# Fitting a minibinder to the charged face of a DUF4258 protein

An arginine sits on a loop of our target, a bacterial DUF4258 domain-containing protein, offering a binder both a positive charge and a long side chain to lean against. Nearby strands carry more positive charges and some hydrophobic side chains, while a helix supplies an acidic edge.

The target sequence: MPSRMEDFRRKVALGQYELTGHAKDEMEQDGFTIRDVKAAIYSGKVVGTQRHGVGRRKYVVRGGAVDGRVATLICRLTESGGLRIITVFEGR

The starting design, a helical minibinder of 94 residues: MSLEGLSEEELERIAREKLEEFIREFPFLSNISDDDKEDIVSFIYDFITGKPSEVILEAFFRIIGYLAARKGEDGESVVEEVKEYFRELYEELR

Folding the sequences together gives this model.
Amino acid sequence: MPSRMEDFRRKVALGQYELTGHAKDEMEQDGFTIRDVKAAIYSGKVVGTQRHGVGRRKYVVRGGAVDGRVATLICRLTESGGLRIITVFEGR
Amino acid sequence: MSLEGLSEEELERIAREKLEEFIREFPFLSNISDDDKEDIVSFIYDFITGKPSEVILEAFFRIIGYLAARKGEDGESVVEEVKEYFRELYEELR
């Protein structure tokens, strides 16, 4: 059975993801591109999981951006099964 | 009210009720997308269970400030009001 991170990597590879307006705004302010976000997912690990209802979870993912910085993502799976990236932080 | 011993289903119901109360207090949130509302419900769930990490808390208030600014509000001022709102909510739920 695939790990949660393998599932996230598959969704990114298939284009089954979305970024919130807030996530895009944070990326612009910090100088992260979509390539940096994808790199962080490909290299990353789930470092936190929060339940928010029956069968629903929010994930904190941490990984390395293309430019060498650490990126931290807060994300969840949508009902359609896509990966929703709620926000992106530099570091932590 | 007491949250001890409640199932995850009961806690999710309460979180969704608290979302409705929150929107009534901060009407700029009434027209945000259903997906944004689901994000907010997930943060409210963290608040009512008493366990948001520092990263989660920071993310929530940054998102609130962003949403307020897009609706023409002063994001910093709204964030301070929302912080006080949830401080009071936390005390009520203890």

Every structure and binding outcome here comes from computation, not from experiment.

That loop arginine is the target's R56. At the start, binder helix 1 meets its loop, helix 2 crosses the target's K58, R76 and R84, and helix 3 reaches the target's H22, D25 and E26. Mutations are always in the binder, and each mutant is built on and compared with the best design so far.

## The loop and its neighboring strands

The R16E+F43W+Y45L mutant is predicted to bind better. Binder position 16 trades a like charge near target R56 for a salt bridge to it. The larger ring of W43 keeps the contact with target K58 and also reaches I74 and I86, while L45 leaves target R51 for R56, staying against H52. Better charge matching and fuller packing are both plausible, though no mutation can be credited alone. All three are carried forward.

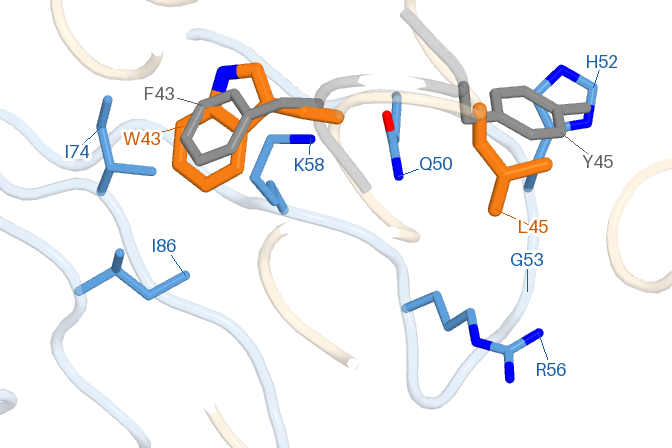
Y45L and F43W, with old side chains in gray, new ones in orange, and target residues including H52, R56, K58, I74 and I86 in blue. Each close-up shows one of several predicted models, with close polar atoms joined by dashes; the text counts only contacts that most of the models share.

With R70E+E76R+Y90F on the binder, predicted affinity increases. None of these positions, in helices 3 and 4, has a lasting contact with the target before or after, so the contacts do not explain the gain. This becomes the best design so far.

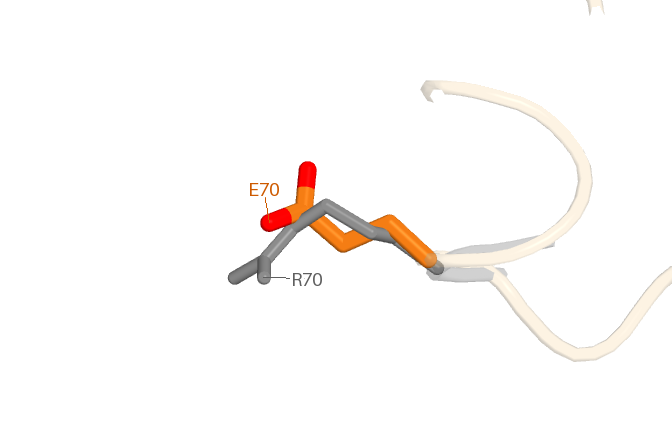
R70E, with no target residue near enough to be drawn.

The computed outcome of E16Y+L45H+I63S is a large loss. Y16 keeps only a hydrogen bond to target R56 where glutamate made a salt bridge, and H45 turns from that arginine toward target R51. S63 still touches target H22 and adds a hydrogen bond. A looser hold on R56 may be the cost.

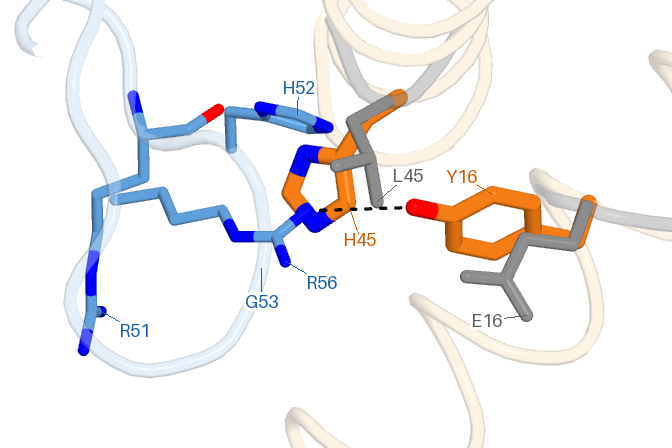
L45H and E16Y beside target R51, H52, G53 and R56.

After E12D+A59I, the binder is expected to lose much of its affinity. E12 lay against target G53 and V54, hydrogen-bonded to the V54 backbone and paired with R56. Aspartate, one carbon shorter, merely grazes R56. I59 adds packing against target I74, T87 and F89, but the pair still fails to pay off, perhaps because position 12 needs reach as well as charge.

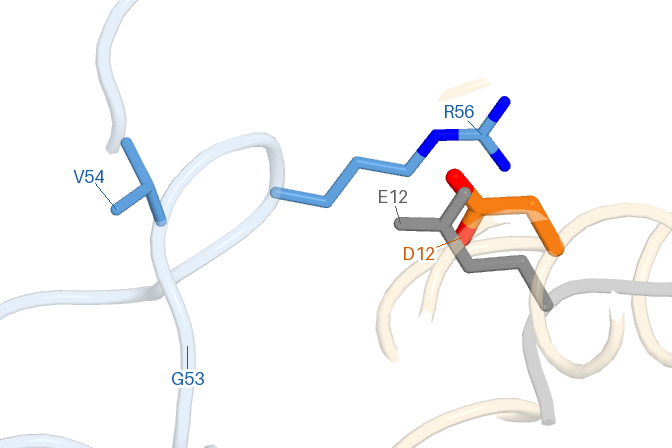
E12D beside target G53, V54 and R56.

## The central strands and the target helix

According to the prediction, W43L+T49I+Y66R binds far worse. The mutant cannot be placed reliably on the target, so its new contacts are unknown. It gives up the tryptophan on target K58, I74 and I86, the threonine on H52, and the tyrosine on G21, H22 and D25. Losing the broad aromatic surfaces is a plausible cause.

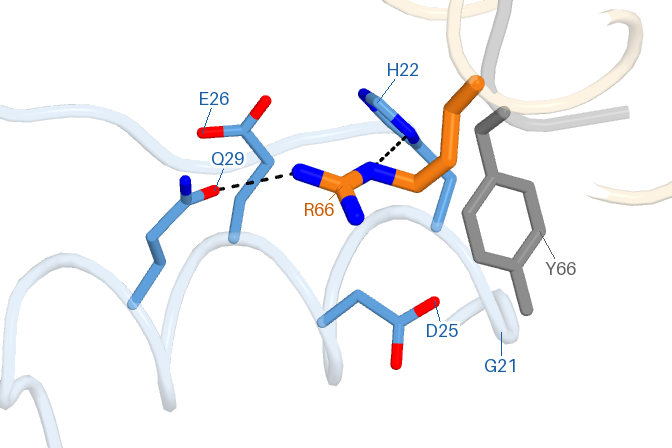
Y66R with target G21, H22, D25, E26 and Q29.

Once L11Y+D39P+I63V is in the sequence, modelled affinity is much lower, and again no trustworthy binding arrangement emerges. D39 had formed salt bridges with target R76 and R84. Proline removes that charge and, lacking a backbone NH, tends to disrupt helices. Replacing L11, which rested on target H52, and I63, on target H22, may also contribute.

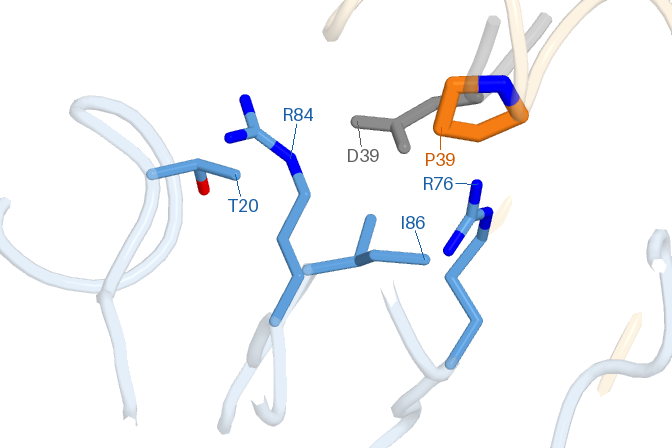
D39P with target T20, R76, R84 and I86.

## Helix 2 and the target's arginines

The E12K+D35E mutant is predicted to bind far worse. D35 touched target R84 and made a backbone hydrogen bond to R76, and the longer E35 forms salt bridges with both and with R56. However, K12 retains only packing on target V54, and the binder's E16 and D36 lose their salt bridges. A lysine probably sits poorly beside this positive loop.

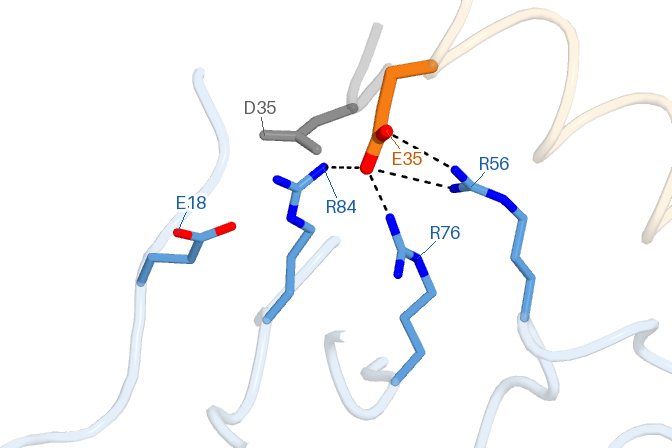
D35E among target E18, R56, R76 and R84.

With E38T+S42D on the binder, computed affinity falls sharply. T38 gives up a salt bridge to target R56. D42 makes one instead, but loses the serine's side-chain hydrogen bonds to target K58 and the R56 backbone. The binder's E16 also parts from R56. The small hydroxyl seems to suit this spot better than another charge.

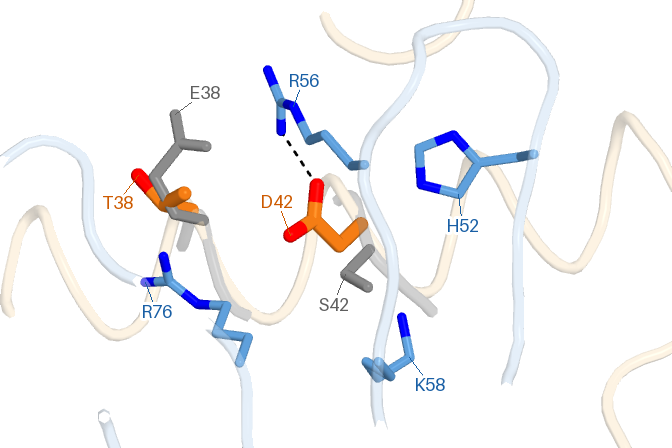
S42D and E38T near target H52, R56, K58 and R76.

For D35Y+Y66S, the predicted outcome is a large loss. Y35 only brushes target R76 and R84, which the aspartate engaged. S66 hydrogen-bonds to target H22 but no longer covers G21 and D25. Contact thins at both sites, and helix 1 loses packing on the target loop as well, so the cause cannot be pinned to either mutation.

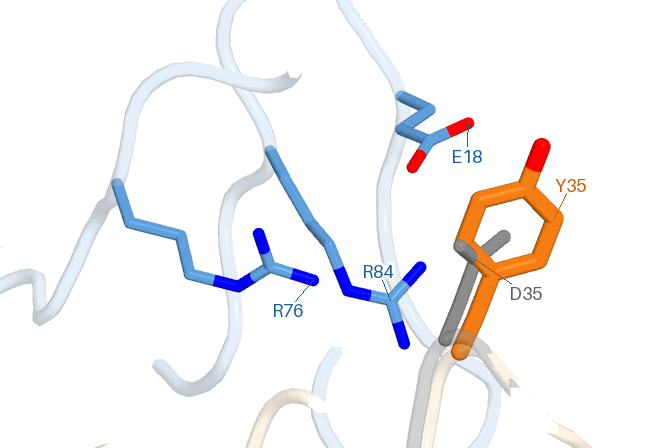
D35Y near target E18, R76 and R84.

After D35E+S42D, the binder is expected to show a steep drop in affinity. E35 gains salt bridges to target R76 and R84, and D42 to R56 and R76. Yet the serine's side-chain hydrogen bonds vanish, and the binder's L11, E12 and E16 lose contacts with the loop. New salt bridges apparently need not make up for the interactions they displace.

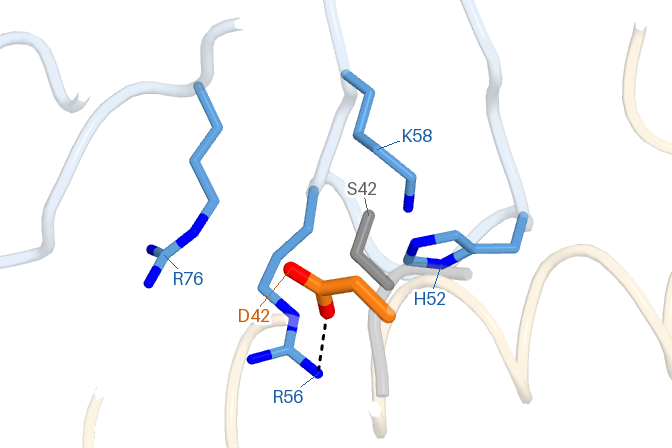
S42D with target H52, R56, K58 and R76.

## The acidic edge and the loop

According to the prediction, E21R+S42D+Y66R binds worse. Position 21 stays clear of the interface. R66 leaves target G21 and H22, forming a salt bridge with E26 and a hydrogen bond with Q29, while D42 abandons target R56 and K58 for H52 and R76. The whole binder shifts and its loop contacts rearrange, which may outweigh the charge match at the edge.

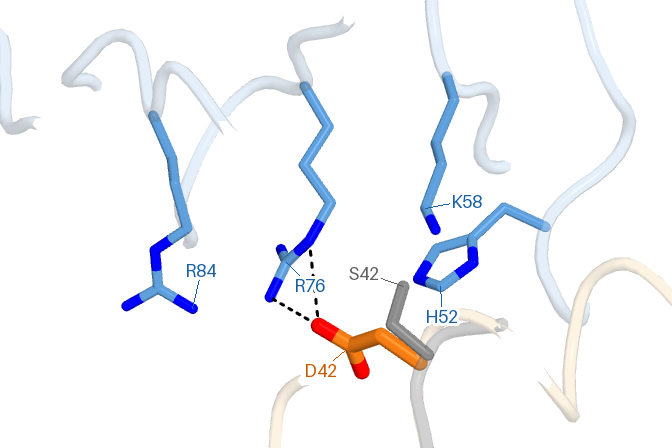
S42D near target H52, K58, R76 and R84, with the old binder superimposed on the new pose.

Once E12L+E38K+Y66R is in place, predicted affinity is lower. L12 and K38 both touch target R56, but neither can pair with its charge as the glutamates did, and K38 pairs with target E79 instead. R66 again finds target E26 and loses G21. Removing acids from around R56 is a likely cost.

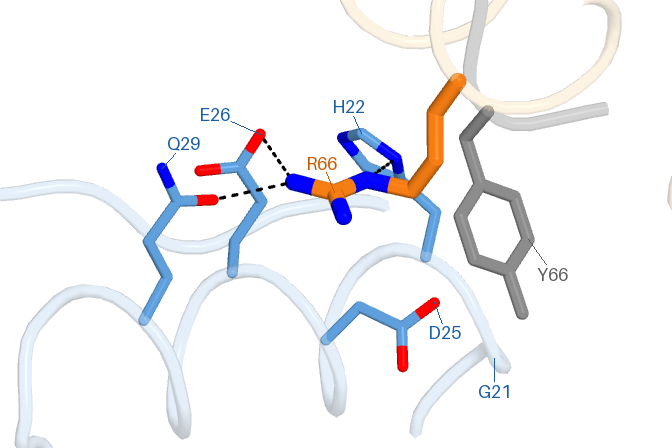
Y66R beside target G21, H22, D25, E26 and Q29.

## Helix 3 and the contacts across the site

The E16D+A59R mutant is predicted to bind far worse, with no dependable placement on the target. D16 shortens an acid that paired with target R56. R59 puts a long, charged side chain where alanine just skimmed target I74 and T87. Lost reach or crowding could be responsible.

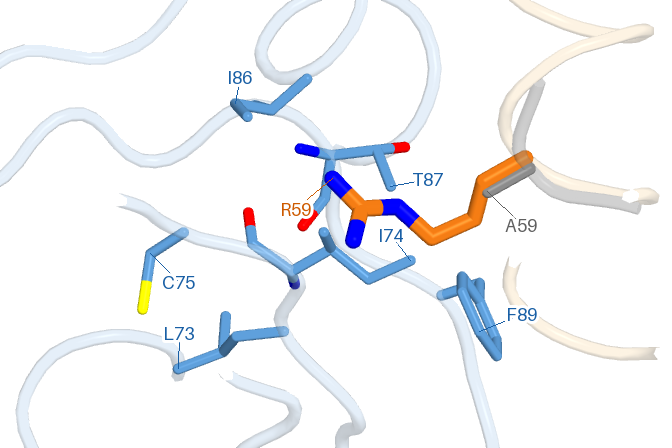
A59R overlaid on the earlier design's pose, near target residues including I74, I86, T87 and F89.

With E58D+K83R on the binder, computed affinity rises. Shortening the binder's E58 removes its salt bridge to target R92, position 83 has no stable contact either way, and the binder's E8 stops touching target V54. The contacts do not account for the gain, though they suggest the R92 bridge is dispensable. Both mutations join the best design so far.

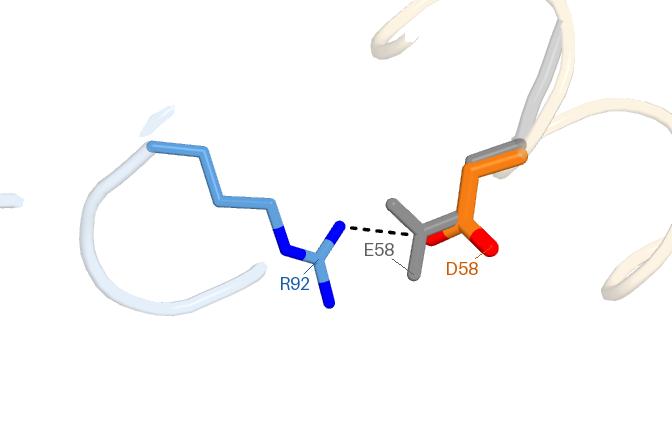
E58D and target R92.

The modelled outcome of E12L+D58P+R62T is a large loss, and the binder's position becomes uncertain. L12 cannot make the glutamate's hydrogen bond to the target's V54 backbone, and T62 cannot replace the arginine's salt bridge to target E26. D58 had no lasting contact, but proline there could distort helix 3.

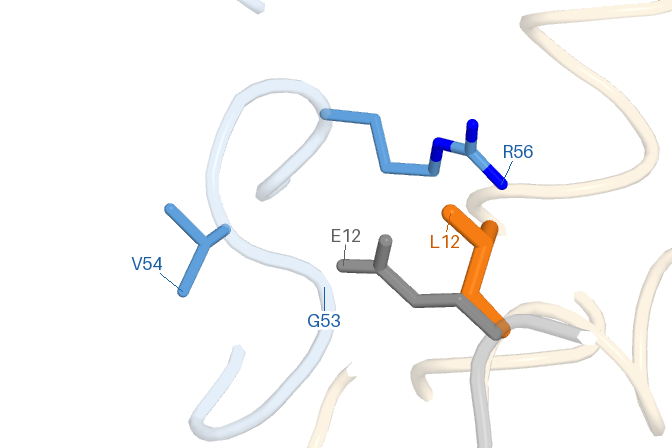
E12L overlaid on the earlier design's pose, beside target G53, V54 and R56.

After S42D+L45Y+D58E, expected affinity is far lower. D42 engages target H52 and R56 but gives up the serine's hydrogen bonds to Q50, K58 and the R56 backbone. Y45 moves off target R56 onto H52 and G53, where the binder's E8 loses its hold, and the restored E58 hardly reaches target R92. Disturbing the network around the loop is again a reasonable explanation.

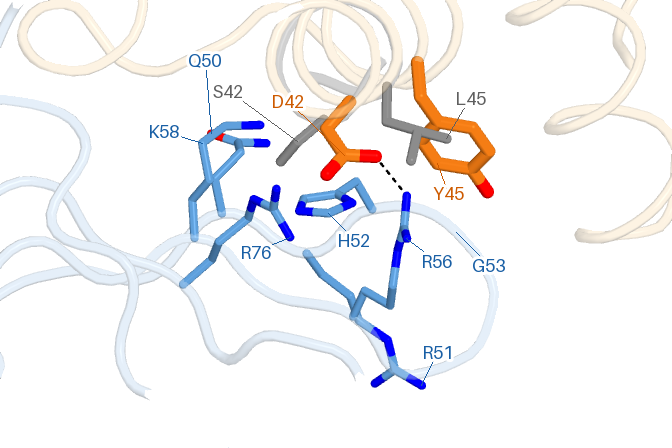
S42D and L45Y with target residues including Q50, H52, G53, R56 and K58.

## What this target wants

The best design overall carries R16E+F43W+Y45L+E58D+R70E+E76R+K83R+Y90F and is predicted to bind far better than the start, with a confidently modelled interface.

Its sequence: MSLEGLSEEELERIAEEKLEEFIREFPFLSNISDDDKEDIVSWILDFITGKPSEVILDAFFRIIGYLAAEKGEDGRSVVEEVREYFRELFEELR

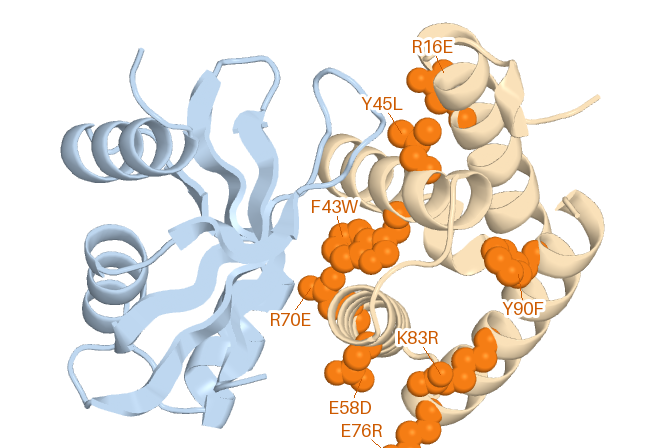
The final complex, with the target in pale blue, the binder in pale orange, and side chains that differ from the start as orange spheres.

The predictions favor a binder that surrounds the target's loop with well-placed acids and modest hydrophobic side chains. Glutamates at binder positions 16 and 38 pair with target R56, while V41 and L45 lie against it. The binder's E8 and E12 hydrogen-bond to the loop backbone, and L11 rests on target H52.

Across the strands, they favor a small hydrogen-bonding serine at binder position 42 and a large aromatic at 43, against target K58, I74 and I86. Aspartates at 35, 36 and 39 face the target's R76 and R84, and another at 46 pairs with K58. On the target helix, the preferred arrangement has the binder's R62 paired with E26, I63 against H22, and Y66 covering G21, H22 and D25.

The predictions disfavor aspartate at binder position 42, replacing the glutamates at 12, 16 or 38, losing the aromatics at 43 or 66, bulky residues at 59, and proline within helices. These mutations always came with others, so each warning is an inference. The recurring pattern is that extra salt bridges bring no predicted gain when they come at the expense of the existing hold on the target's loop.